Researcher: The binder covers a stretch of exposed strand and a neighbouring hydrophobic patch on a Klebsiella BapA/Bap/LapF family prefix-like domain-containing protein.

The target sequence is: MKNINITAKDTGVKYTIDGNQVNLNTQSVVVLHIKREDISSFSRQGNDLVLKINDGSTLTLKNFFVNDASGHHSDLVLQDDDSGAR

The starting minibinder is: MSLEELLRKSEEAKKYFEENKEKFGVKFEVYIYDEGEGPLIVVNVKEDLSFKEMLKLMDRMWAIAKEIIGKDNEEDKHKVDKINIVIYPASNQ

How do they meet?

Modeller: The binder's third strand pairs with the target's strand at Phe42 and Arg44, while its second helix covers the patch. Every structure and binding effect here is a computed prediction, not a measurement.

Researcher: What does p.Asn84His do, in that third strand?

Modeller: It is predicted to destabilize the complex. Asn84 only grazes target Arg44 and Gln45, and the variant has no reliable placement, so the contacts offer no explanation.

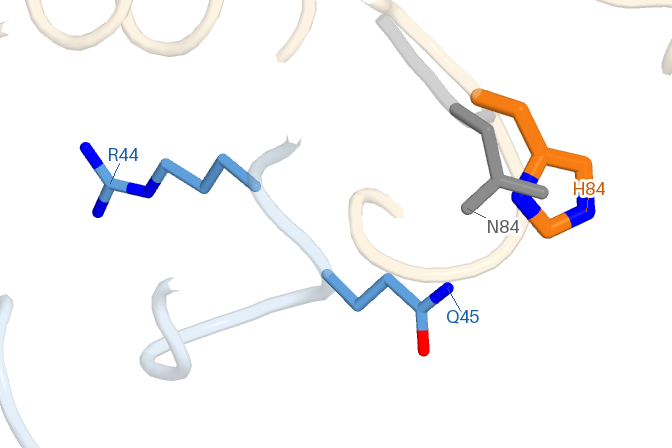
Binder p.Asn84His overlaid on the parent pose near target Arg44 and Gln45, with the old side chain gray, the new orange and target residues blue. Dashes in these pictures mark polar contacts in a single prediction; the description keeps to bonds found in a majority of the models.

Researcher: And next door, p.Ile85Asn?

Modeller: That comes out behind in the prediction. Ile85 shares a backbone hydrogen bond with target Arg44, and the variant's pose is uncertain. Asparagine favours strands less than isoleucine does, which may weaken the pairing.

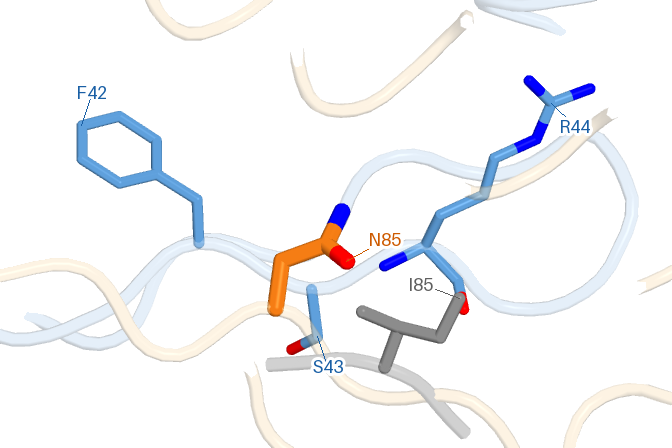
Binder p.Ile85Asn on the parent pose, with target Phe42, Ser43 and Arg44.

Researcher: What about p.Leu55Gly, in the second helix, with p.Ile85Val?

Modeller: The pair is predicted to impair binding, and no dependable pose emerges. Leu55 rests against target Leu49, Phe64 and Leu76; glycine removes that side chain and tends to loosen helices. Valine could still pair with target Arg44, but the effects can't be separated.

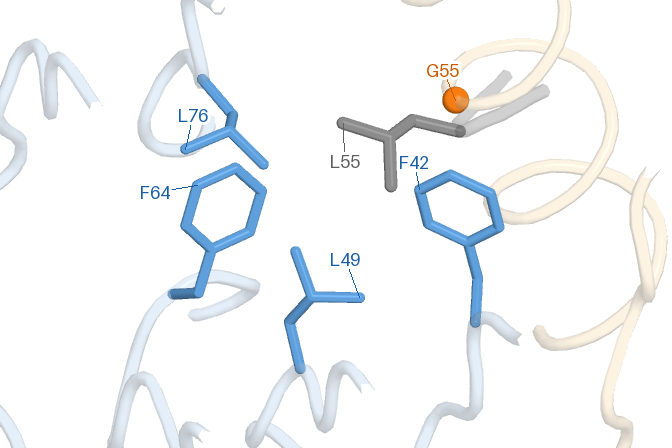
Binder p.Leu55Gly on the parent pose, with target Phe42, Leu49, Phe64 and Leu76.

Researcher: How does p.Ile87Tyr fare?

Modeller: The prediction puts it behind. Ile87 pairs backbone to backbone with target Phe42, whereas the variant cannot be placed with confidence. A rigid aromatic ring may be hard to accommodate here.

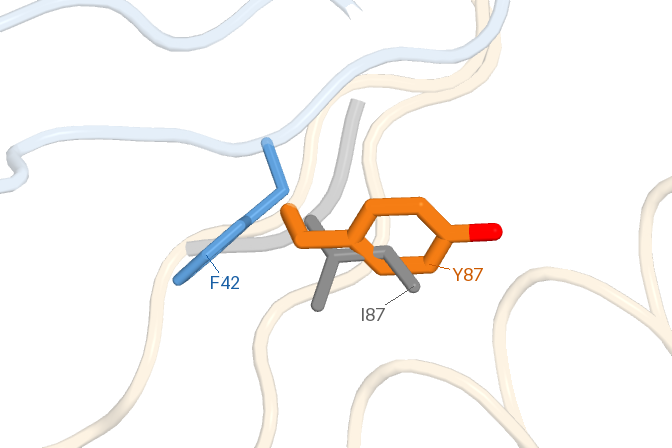
Binder p.Ile87Tyr on the parent pose, beside target Phe42.

Researcher: And p.Val86Ile with p.Ile87Met?

Modeller: Together they are predicted to stabilize the complex, giving a new parent sequence. Val86 touches target Ser43, and the longer isoleucine also reaches Ser41. Flexible Met87 keeps the backbone bond to target Phe42. Elsewhere, binder Asp59 trades its salt bridge with target Arg44 for a hydrogen bond to His73, while binder Asn84 and Asn92 gain contact with target Gln45 and Ser40, respectively. Neither change can take sole credit.

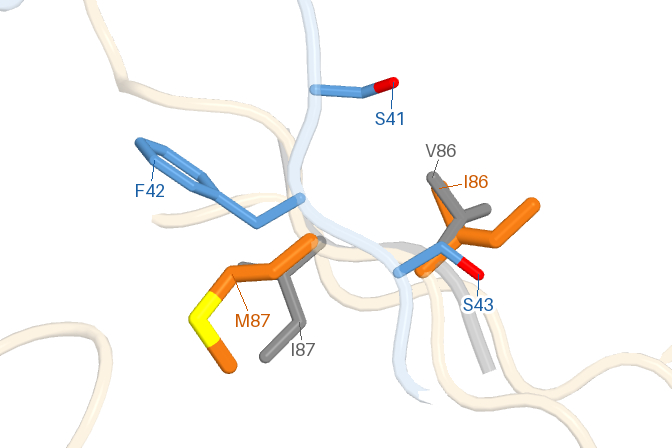
Binder p.Val86Ile and p.Ile87Met, with target Ser41, Phe42 and Ser43.

Researcher: What happens with p.Ser50Asp, in the loop before the second helix?

Modeller: It comes out behind in the prediction, with an uncertain pose. Ser50 just brushes target Arg36. A negative charge near arginine might look attractive, so the contacts don't account for this.

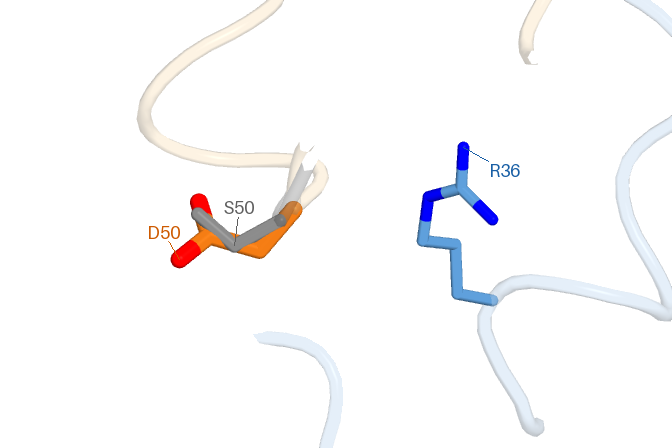
Binder p.Ser50Asp on the parent pose, near target Arg36.

Researcher: Next, p.Phe51Tyr, p.Asp59Gln and p.Asp81Phe together?

Modeller: They are predicted to destabilize the complex greatly, leaving no trustworthy pose. Phe51 sits against target Phe42, Leu76 and Leu78, where tyrosine might bury a hydroxyl. Glutamine could disturb Asp59's bond to target His73, and phenylalanine adds bulk where Asp81 skims target Gly46. Any of these could contribute.

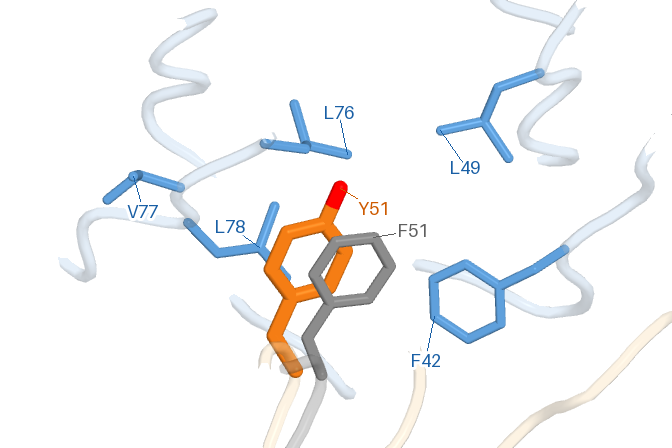
Binder p.Phe51Tyr on the parent pose, with target Phe42, Leu49, Leu76, Val77 and Leu78.

Researcher: What about p.Phe51Leu?

Modeller: Binding is predicted to improve, and this becomes the parent sequence. Leucine keeps the contacts with target Phe42, Leu76 and Leu78, and binder Leu55 gains contact with Leu76. A smaller hydrophobic side chain may let the helix settle better.

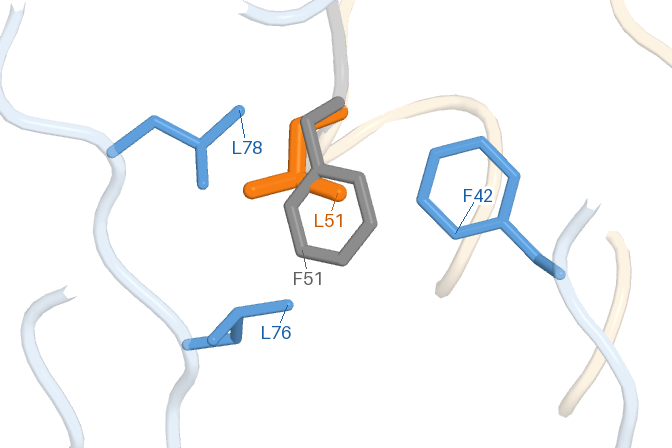
Binder p.Phe51Leu, with target Phe42, Leu76 and Leu78.

Researcher: And further along that helix, p.Trp62Val?

Modeller: It comes out far ahead in the prediction and is carried forward. Tryptophan lies against target Arg44 and Gly46; valine keeps only Arg44. Binder Ile86 re-establishes contact with target Ser41, while binder Ile85 loses its packing against Arg44. Perhaps the large ring crowds this edge, although the contacts hardly explain so large a gain.

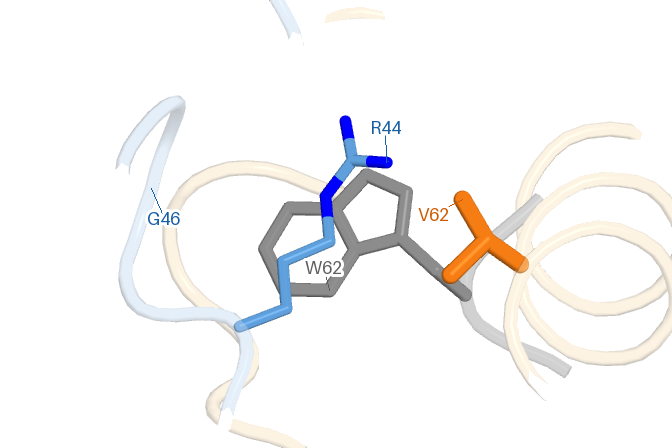
Binder p.Trp62Val, with target Arg44 and Gly46.

Researcher: What does p.Asp81Asn do, in the third helix?

Modeller: It is predicted to impair binding severely. Asp81 lightly touches target Arg44, Gly46 and Asn47; asparagine settles against Gly46 and the binder shifts. The shapes are similar, so losing the negative charge near Arg44 may be what matters.

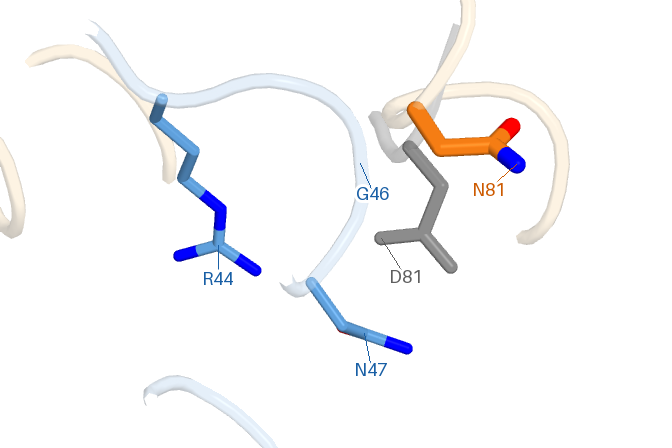
Binder p.Asp81Asn, with target Arg44, Gly46 and Asn47.

Researcher: How about p.Leu51Val, p.Lys52Glu and p.Asn92Ser?

Modeller: That set falls far behind in the prediction, and the binder sits differently. Position 51 leaves target Phe42, Leu76 and Leu78 and merely grazes Gln79. Asn92's contacts with target Ile39 and Ser40 give way to serine brushing target Ser83. Binder position 52 has no lasting contact with either charge, and the cause remains unclear.

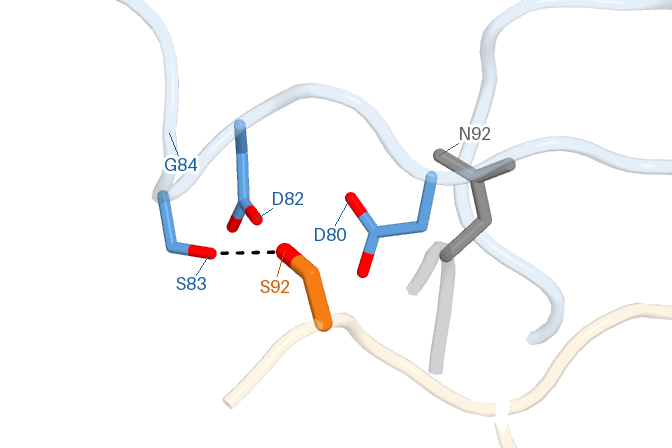
Binder p.Asn92Ser, with the old binder laid onto the new pose, near target Asp80, Asp82, Ser83 and Gly84.

Researcher: And p.Leu51Asn, p.Met87Trp and p.Asn92Ser?

Modeller: These are predicted to destabilize the complex substantially, with no reliable placement. Polar asparagine seems ill suited to Leu51's hydrophobic patch, tryptophan may crowd the pairing with target Phe42, and serine could alter the loop's bond to target Ile39. This round can't apportion the loss.

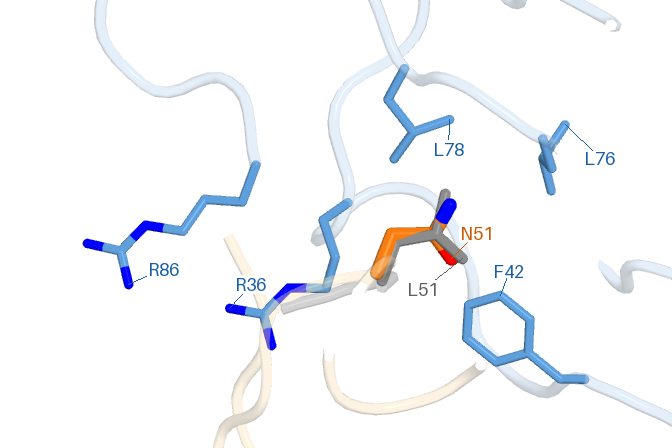
Binder p.Leu51Asn on the parent pose, with target Arg36, Phe42, Leu76, Leu78 and Arg86.

Researcher: What does p.Leu55Ser do?

Modeller: The prediction leaves it far behind. Leucine contacts target Leu49, but serine holds nothing steadily. The pose shifts, separating binder Met58, Asp59 and Asn84 from target Phe42, His73 and Gln45, respectively. That suggests the leucine anchors the helix, consistent with the earlier glycine variant.

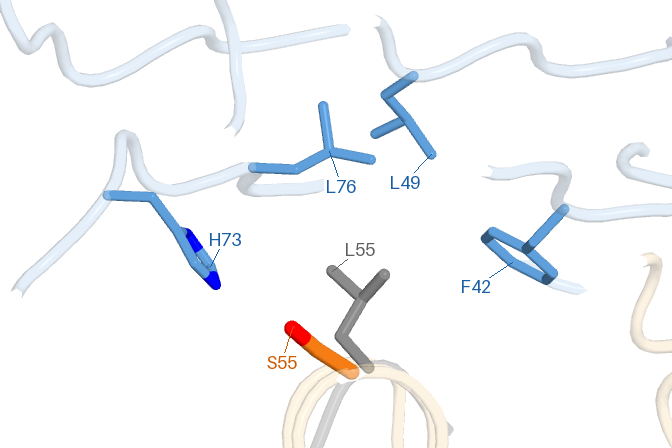
Binder p.Leu55Ser, with target Phe42, Leu49, His73 and Leu76.

Researcher: What about p.Val62Ala with p.Ile86Gln?

Modeller: They are predicted to impair binding. Alanine still touches target Arg44, but glutamine makes only glancing contacts where isoleucine rests on target Ser41 and Ser43. Binder Lys66 also comes near target Arg44, bringing positive charges together. Looser packing or repulsion could contribute, and neither change is isolated.

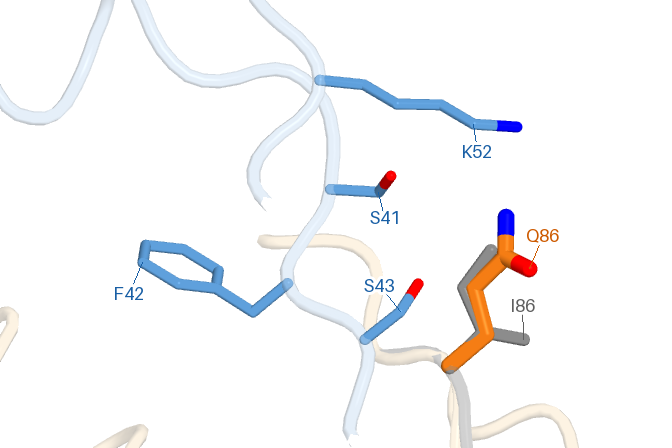
Binder p.Ile86Gln, with target Ser41, Phe42, Ser43 and Lys52.

Researcher: And p.Asp34Asn, p.Leu51Val and p.Asn92Ser?

Modeller: This combination comes out ahead in the prediction and becomes the parent sequence. Val51 retains target Phe42, Leu76 and Leu78, and binder Leu55 picks up target Phe64. Position 92 moves its hydrogen bond from the backbone of target Ile39 to that of Ser40. Position 34, in the binder's first strand, has no steady contact before or after. The same valine and serine fare badly alongside p.Lys52Glu, so context matters, perhaps through overall charge.

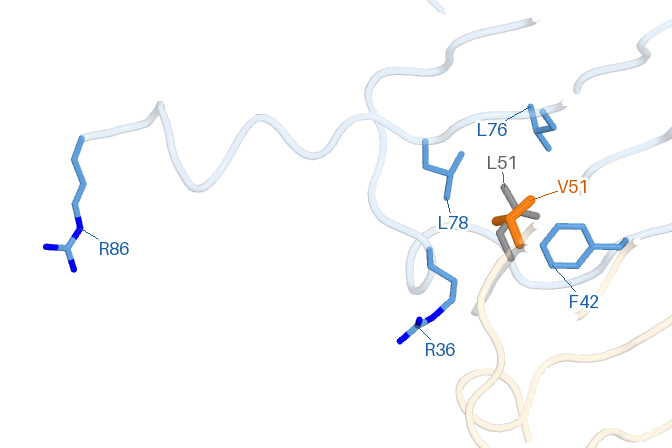
Binder p.Leu51Val, with target Arg36, Phe42, Leu76, Leu78 and Arg86.

Researcher: How does p.Asp59Thr fare?

Modeller: It is predicted to destabilize the complex considerably. Aspartate lies against target His73 and hydrogen-bonds to it; threonine has no persistent contact, and the binder adopts another pose. The carboxylate may help position the helix.

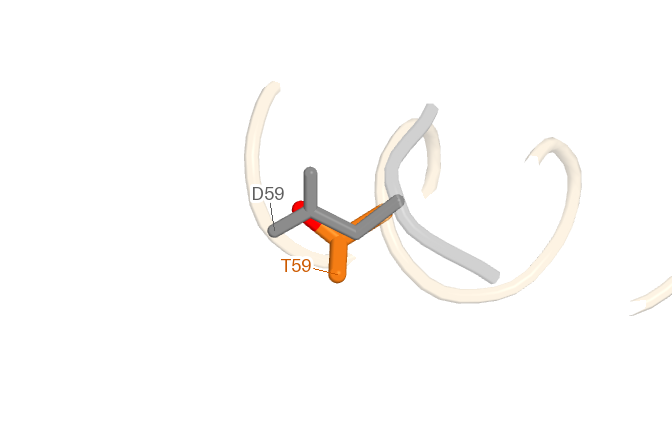
Binder p.Asp59Thr, with the old binder laid onto the new pose and no target residue near enough to draw.

Researcher: Which design is best overall?

Modeller: The one carrying p.Asp34Asn, p.Leu51Val, p.Trp62Val, p.Val86Ile, p.Ile87Met and p.Asn92Ser. It comes out far ahead of the start in the prediction, with a confidently modelled interface.

Its sequence is: MSLEELLRKSEEAKKYFEENKEKFGVKFEVYIYNEGEGPLIVVNVKEDLSVKEMLKLMDRMVAIAKEIIGKDNEEDKHKVDKINIIMYPASSQ

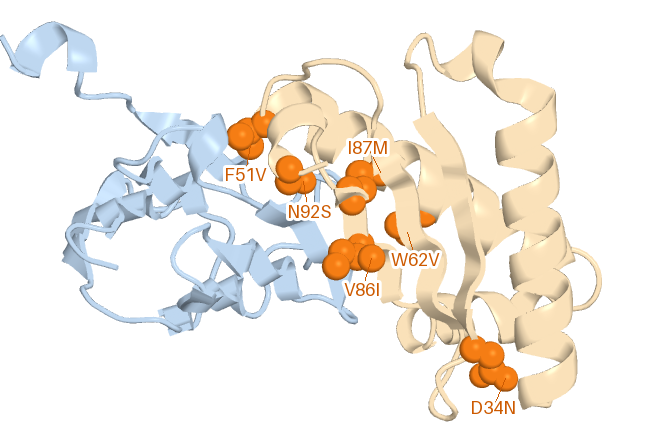
The final complex, with the target pale blue, the binder pale orange and side chains differing from the start as orange spheres.

Researcher: What does this target want from a binder?

Modeller: The predictions favor a paired strand beside a hydrophobic helix face. Binder positions 85 and 87 make backbone bonds to target Arg44 and Phe42, and isoleucine and methionine suit them, with Ile86 covering target Ser41 and Ser43. On the helix, they favor leucine or, in context, valine at 51, leucine at 55 and compact valine at 62, while Met54 and Met58 cover target Phe42. Around the rim, binder Asp59 bonds to target His73, binder Asp48 to target Arg36 and binder Ser92 to target Ser40, and aspartate is preferred at binder position 81.

They disfavor a small polar residue at 55, asparagine at 85 or 81, histidine at 84, tyrosine at 87, aspartate at 50, threonine at 59 and tryptophan at 62. Polar groups at 51 or 86 also look unpromising, though that evidence comes only from combined changes.